The starting design is a nanobody directed at a nuclear transport factor 2 family protein from Acidobacteriota.

Target sequence: MRALVGLIACLLSACAWAQDVCRQIGADDCRDSIAFLHEFRAALEKNDKVAVALMLDYPVRATVKGKSKLVSRQGLLEHFDEIFDPATRCAILKSEDKDLFHNWQGYMIADGRIWWDKRAPKGTPKVKLADAEFVRLLPFHVITINNGGPTTVAACGGK

Starting binder: QVQLVESGGGLVQAGGSLRLSCTASGYISRRSIMAWYRQAPGKERELVAAISYYGSTYYADSVKGRFTISRDNTKNTVSLQMDSLKPEDTAVYYCNALVVLWPDDEAQDFWGQGTQVTVSS

Modelled complex:
Amino acid sequence: MRALVGLIACLLSACAWAQDVCRQIGADDCRDSIAFLHEFRAALEKNDKVAVALMLDYPVRATVKGKSKLVSRQGLLEHFDEIFDPATRCAILKSEDKDLFHNWQGYMIADGRIWWDKRAPKGTPKVKLADAEFVRLLPFHVITINNGGPTTVAACGGK
Amino acid sequence: QVQLVESGGGLVQAGGSLRLSCTASGYISRRSIMAWYRQAPGKERELVAAISYYGSTYYADSVKGRFTISRDNTKNTVSLQMDSLKPEDTAVYYCNALVVLWPDDEAQDFWGQGTQVTVSS
């Protein structure tokens, strides 16, 4: 009897529900935001600069030559390794879904290293933008990259 | 240029099922939204179901629980499984794709030619 209760308790334990950060966040698009994050990390891990560039909203905020500024797509590609420096890359690649954060500004992870939100692409028909349910399906884009500086992620040499 | 080709329409008795399919030729971005619209005689075209690249879905209230949209991103295909069909579902069904184009990140709206669905009582 104790072995069956122990097995059932483990199966019914917090393992299943405690790992679902989207239930805690409560936003309708949270699972899509995680799918976007996984795609972004996969592109970044492969160092696929074109794939990463496709996932950003331009102009995008990033730090280039020590100055935070709005960067065009061409500027992002030219300064790619400076923007996705080793500490920033590592923090994003080692980030875990349980640390996802959401507020009125959008979603973020890696201690704020990247922020993403929905953006209506230029040219989206106005009739579709007037439909609140269609707007919920709009794609995510990275809107801010907070690159530079040391990381707090222990797996990346942080404290 | 994207071309959308629908299939699977036809005549079916009320309570029956049909599966619509739409395949896109050409580039479909990872940020595309694919959808099915329908237009009955004398009515405006209306959104029936839509699906994001990542699988989030929308359904019109009139079809919830009866219709299921899905997409296969490797084949650039969107499907609409239509169960428990009613005469009110009779319409021309249109495949739609809102595609974000490289390099300008501009959306363009592509439409199929439509496929007739007729539900007899």
């Amino acid at each position: 009897m104790r072995a069956l209760v122990g097995l059932i308790a483990c199966l019914l334990s917090a393992c299943a529900w405690a790992q679902d950060v989207c239930r805690q966040i409560g936003a309708d698009d949270c699972r899509d935001s995680i799918a976007f994050l996984h795609e972004f990390r996969a592109a970044l891990e492969k160092n696929d600069k074109v794939a990463v560039a496709l996932m950003l909203d331009y102009p995008v905020r990033a730090t280039v030559k020590g100055k935070s500024k709005l960067v065009s797509r061409q500027g992002l590609l030219e300064h790619f390794d400076e923007i996705f420096d080793p500490a920033t890359r590592c923090a994003i690649l080692k980030s875990e879904d349980k640390d996802l954060f959401h507020n009125w500004q959008g979603y973020m992870i890696a201690d704020g290293r990247i922020w993403w939100d929905k953006r209506a692409p230029k040219g989206t028909p106005k009739v579709k933008l007037a439909d609140a349910e269609f707007v919920r399906l709009l794609p995510f884009h990275v809107i801010t990259i907070n690159n530079g500086g040391p990381t707090t992620v222990a797996a990346c040499g942080g404290k | 240029q994207v071309q959308l080709v629908e299939s699977g329409g036809g005549l079916v008795q009320a309570g029956g099922s049909l599966r619509l399919s739409c395949t896109a030729s050409g580039y479909i971005s990872r940020r595309s939204i694919m959808a099915w619209y329908r237009q009955a005689p004398g009515k405006e075209r209306e959104l029936v179901a839509a699906i994001s690249y990542y699988g989030s879905t929308y359904y019109a209230d009139s079809v919830k629980g009866r219709f299921t949209i899905s997409r296969d991103n490797t084949k650039n295909t969107v499907s609409l499984q239509m169960d428990s069909l009613k005469p009110e579902d009779t319409a021309v069904y249109y495949c739609n794709a809102l595609v974000v184009l490289w390099p300008d990140d501009e959306a363009q709206d592509f439409w199929g030619q439509g496929t007739q669905v007729t539900v007899s009582s």

All structures and binding outcomes here are computed, not measured. Numbering runs sequentially along each chain, without an antibody scheme.

The binder's CDR1 rests I33 on a hydrophobic patch formed by target F134, L137 and L138. In CDR2, S52 and S56 hydrogen-bond to target D32. CDR3 lies along the target loop from P121 to P125 and also reaches target R73. Each mutant is built on and compared with the best design so far, called the template.

## Mutant 1: position 109

Introducing D to W at position 109 sharply lowers predicted affinity. In the template, this CDR3 aspartate lies against target P125 and forms a salt bridge with K128. Tryptophan removes the charge and adds bulk, and either could be responsible. The mutant cannot be placed reliably on the target, so its contacts are unknown.

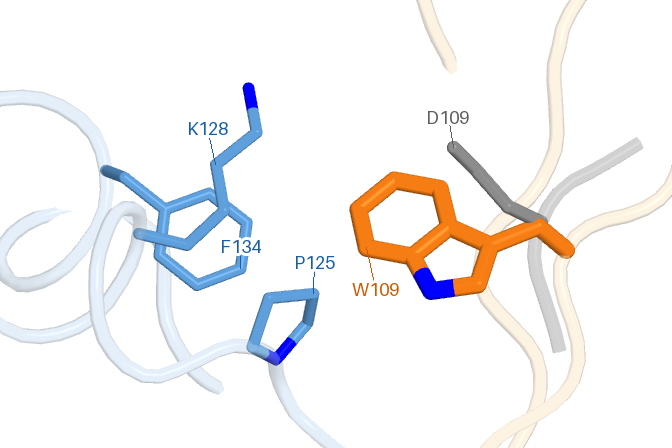
D to W at position 109 beside target P125, K128 and F134, with the old side chain gray, the new one orange and target residues blue. Throughout, dashed lines are the polar contacts of just the one model drawn; the text counts only contacts that most of the models share.

## Mutant 2: positions 54 and 58

For Y to V at position 54 with Y to K at position 58, predicted affinity hardly departs from the template's. Valine gives up the tyrosine's contacts with target A35, F36 and E39, while lysine adds a salt bridge to target E133. A loss and a gain may cancel. Neither mutation is kept.

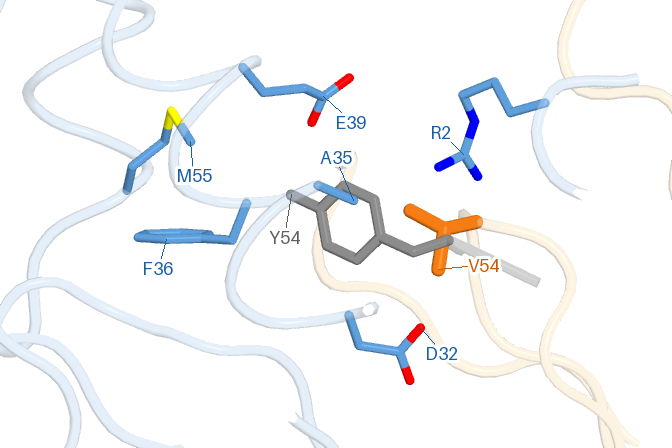
Y to V at position 54, near target A35, F36 and E39.

## Mutant 3: position 100

Here V to I at position 100 is examined, and modelled binding is essentially unaffected. Both side chains touch target P121, so the extra carbon seems to offer little. Binder T57 gains a backbone hydrogen bond to target R136, but the template stands.

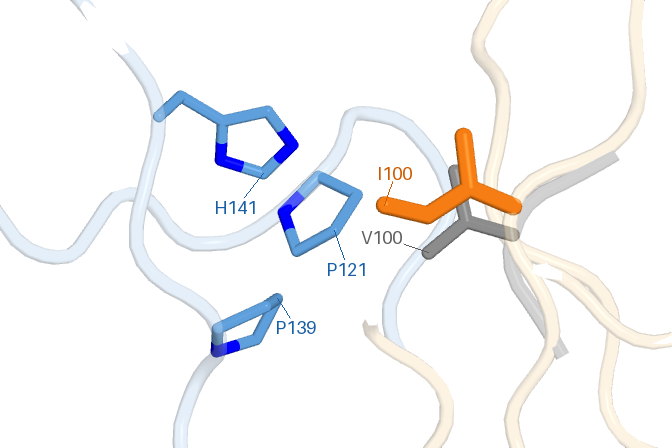
V to I at position 100, near target P121, P139 and H141.

## Mutant 4: positions 99 and 102

V to G at position 99 with W to L at position 102 makes predicted binding stronger. Position 99 has no stable target contact in either form, and leucine only grazes target L54 and R73, where tryptophan lay against both and A53.

Elsewhere, binder R31 trades target H141 for a salt bridge with E39, among other shifts. Smaller CDR3 residues may let the binder settle differently, though their separate effects are unknown. This mutant becomes the template.

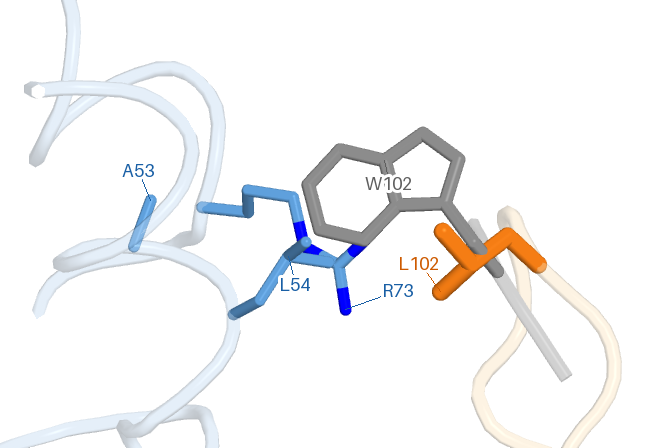
W to L at position 102, near target A53, L54 and R73.

## Mutant 5: position 33

With I to V at position 33, the mutant is predicted to bind tighter than the template. Valine still meets target F134, L137 and L138, and binder E106 picks up contact with target K122. The patch may accommodate the shorter hydrophobic side chain more comfortably. Valine is carried forward.

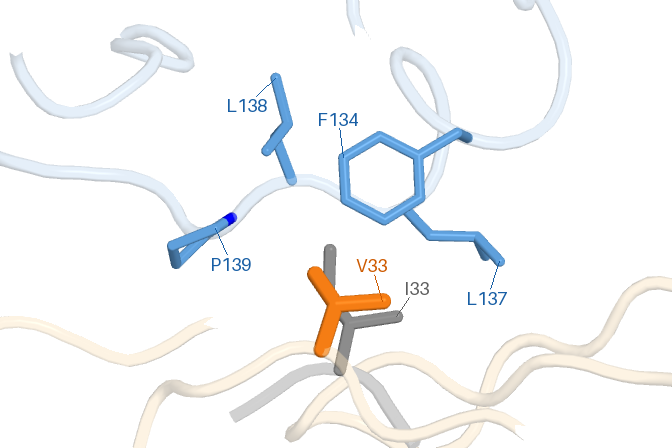
I to V at position 33, near target F134, L137 and L138.

## Mutant 6: position 98

The computed outcome of L to N at position 98 is negative for binding. Both residues touch target F134, but a polar amide is probably a poorer partner for that ring, since burying it costs hydrogen bonds to water. Leucine stays.

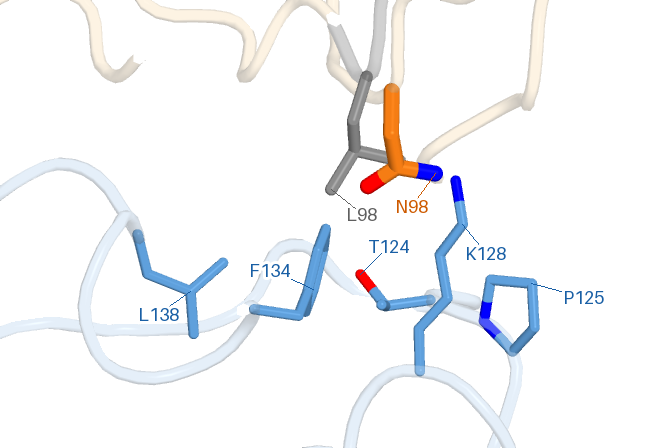
L to N at position 98, near target K128, F134 and L138.

## Mutant 7: position 56

Introducing S to I at position 56 greatly lowers expected affinity. Serine hydrogen-bonds to target D32, whereas isoleucine would offer that carboxylate only hydrocarbon. This is a likely cause, though no dependable model of the mutant complex emerges. The template is unchanged.

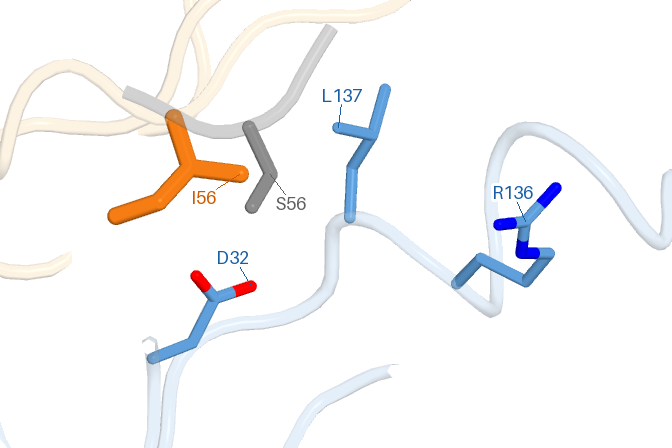
S to I at position 56, near target D32, R136 and L137.

## Mutant 8: positions 53 and 100

For Y to K at position 53 with V to N at position 100, predicted affinity improves on the template's. Tyrosine only brushes target E39, while lysine forms a salt bridge with it. Asparagine keeps valine's contact with target P121. The new charge pair is a plausible explanation, but neither mutation is tested alone. Both enter the template.

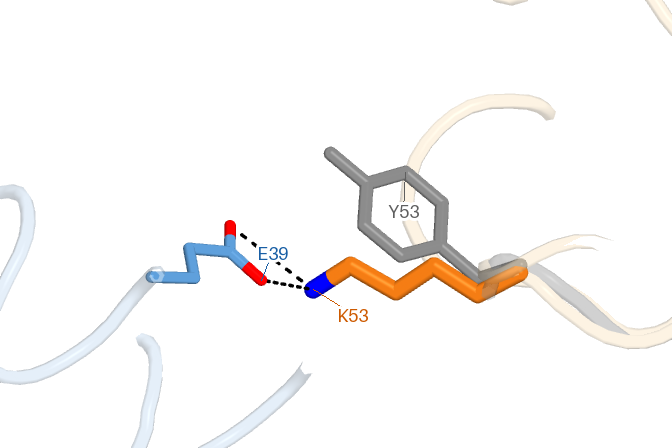
Y to K at position 53, near target E39.

## Mutant 9: positions 33 and 98

Here V to I at position 33 is examined with L to N at position 98, and modelled binding is diminished. Isoleucine meets the same patch as valine, while asparagine keeps target F134 but loses the T124 contact that leucine now makes. Both residues fared worse in earlier single comparisons, so both may contribute. Neither is kept.

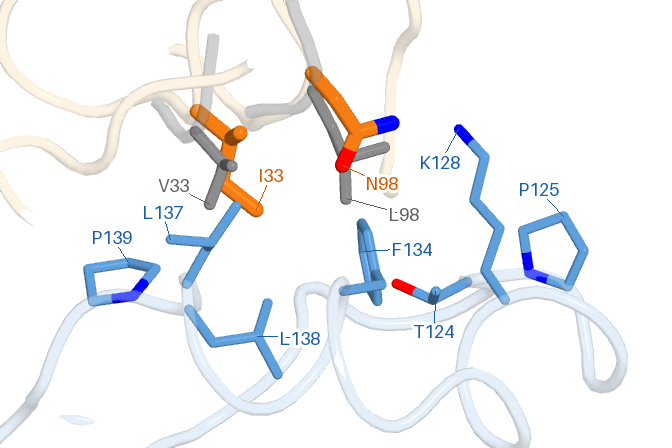
V to I at position 33 and L to N at position 98, near target T124, F134, L137 and L138.

## Mutant 10: position 98

On its own, L to N at position 98 makes the current template's predicted binding weaker. Asparagine touches target K128 and F134 in place of T124 and F134. Seeing a decline on two templates supports a preference for nonpolar packing here, and leucine remains.

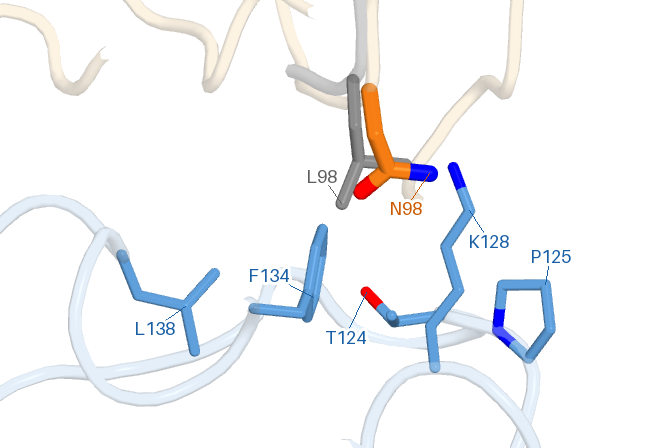
L to N at position 98, near target T124, K128 and F134.

## Mutant 11: positions 58 and 98

With Y to K at position 58 and L to N at position 98, the mutant is expected to bind more weakly than the template. Lysine gains a salt bridge to target D131, but asparagine loses target T124. Binder V33 also loses target F134 and L138, and binder N96 its hydrogen bond to target K128. The added charge pair apparently cannot cover these losses, and the mutant is dropped.

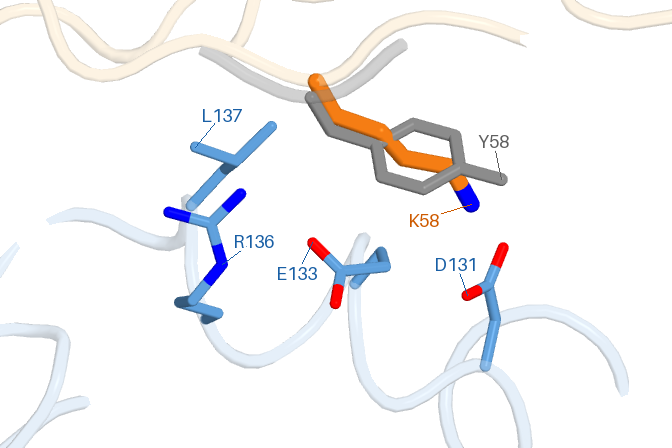
Y to K at position 58, near target D131 and E133.

## Mutant 12: position 52

The computed outcome of S to R at position 52 is strongly negative. Arginine replaces serine's hydrogen bond to target D32 with a salt bridge, yet binder V33, Y54 and T57 lose contacts with target L138, D32 and R136, respectively. The long side chain probably pushes its neighbors out of place: complementary charge helps only where there is room. Serine stays.

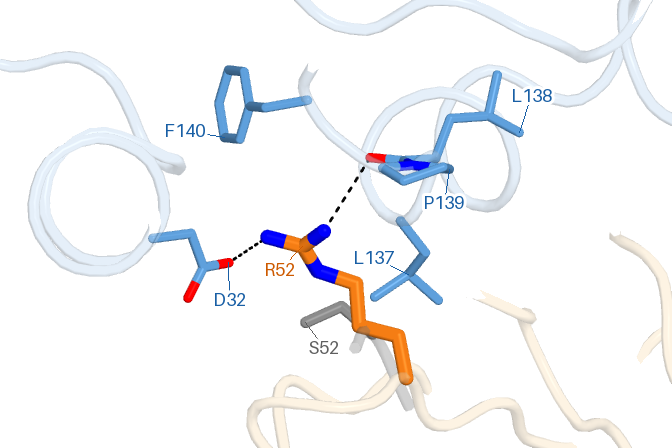
S to R at position 52, near target D32, L137 and L138.

## Mutant 13: positions 33 and 58

Introducing V to I at position 33 with Y to K at position 58 lowers predicted affinity. Isoleucine retains the hydrophobic patch and lysine again pairs with target D131, while binder N100 loses target P121. These contacts do not clearly explain the decline, though it fits the earlier preference for valine. The template stands.

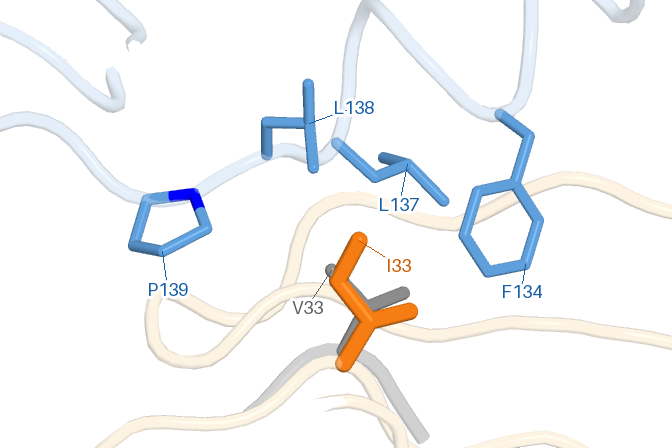
V to I at position 33, near target F134, L137 and L138.

## Mutant 14: positions 56 and 57

For S to N at position 56 with T to K at position 57, predicted affinity falls far below the template's. Asparagine touches target D32 and L137 without reproducing serine's hydrogen bond. Position 57 keeps its backbone bond to target R136, but now brings a positive charge near that arginine. Either mutation could hurt, and neither is kept.

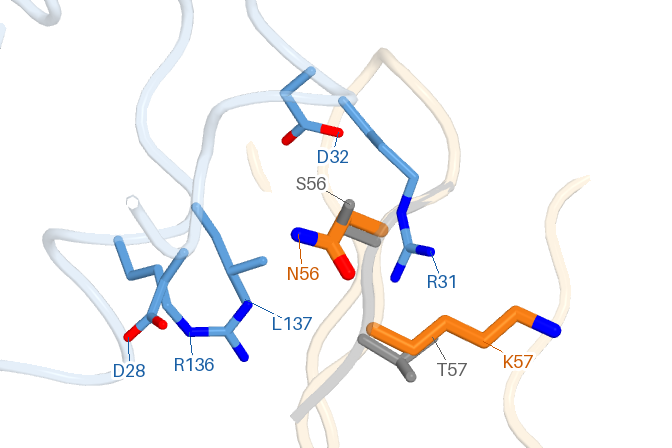
S to N at position 56 and T to K at position 57, near target D32, R136 and L137.

## Mutant 15: positions 102 and 103

Here L to I at position 102 is examined with P to K at position 103, and modelled binding is greatly diminished. Isoleucine loses target R73 and only skims L54, while lysine loses proline's packing against target L54 and Y58. Binder D104 also loses its salt bridge to target R73. Proline's rigidity may help shape this loop, though the two effects cannot be separated. Both mutations are discarded.

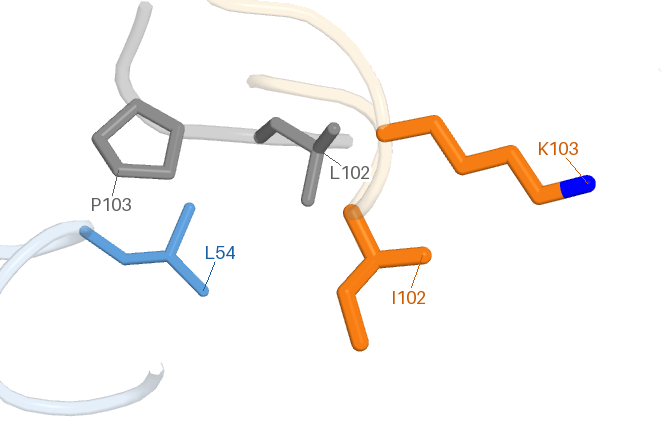
L to I at position 102 and P to K at position 103 near target L54, with the old binder overlaid on the new pose.

## Mutant 16: positions 53 and 98

K to Q at position 53 with L to W at position 98 makes predicted binding much weaker. Glutamine loses the salt bridge to target E39. Tryptophan keeps target F134 but exchanges T124 for P121, and binder S52 loses its hydrogen bond to target D32. Lost charge and excess bulk may both matter, and the template is retained.

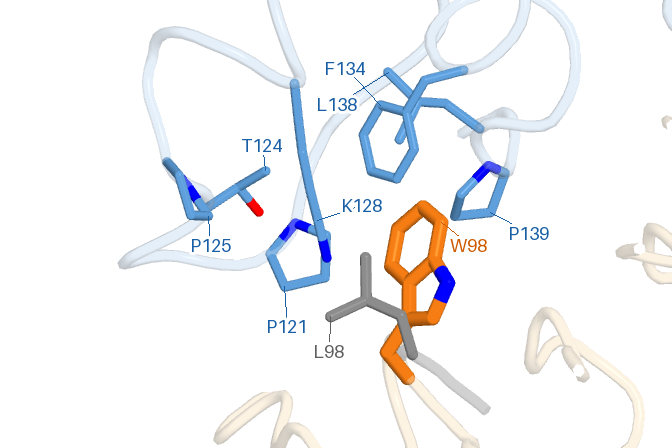
L to W at position 98, near target P121, T124 and F134.

## The resulting design

The best design is mutant 8, predicted to bind far better than the start. It carries I to V at position 33, Y to K at position 53, V to G at position 99, V to N at position 100 and W to L at position 102.

Final binder: QVQLVESGGGLVQAGGSLRLSCTASGYISRRSVMAWYRQAPGKERELVAAISKYGSTYYADSVKGRFTISRDNTKNTVSLQMDSLKPEDTAVYYCNALGNLLPDDEAQDFWGQGTQVTVSS

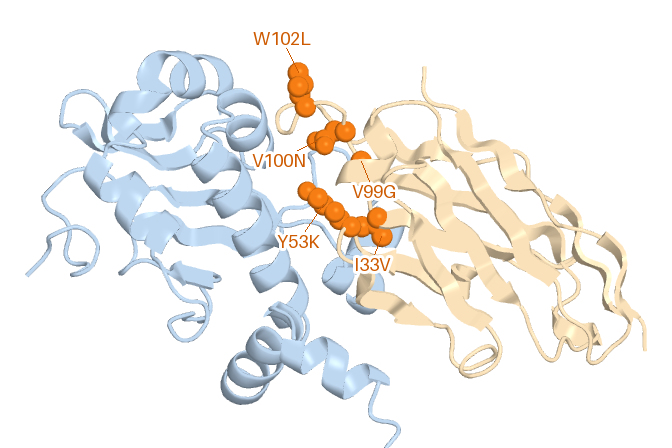
The final complex, with the target pale blue, the binder pale orange and side chains that differ from the start as orange spheres.

Against the target's acidic helix, the predictions favor small hydrogen-bond donors at binder positions 52 and 56, facing D32, and probably a positive charge at 53, facing E39. Around target F134 they favor modest hydrophobic side chains: valine at 33 and leucine at 98. In CDR3 they favor keeping D109 opposite target K128, and the L102, P103 and D104 segment against target L54, Y58 and R73.

They disfavor bulky replacements at binder positions 52, 56 and 109, and a polar amide at 98. They also argue against adding a salt bridge at the expense of the surrounding packing.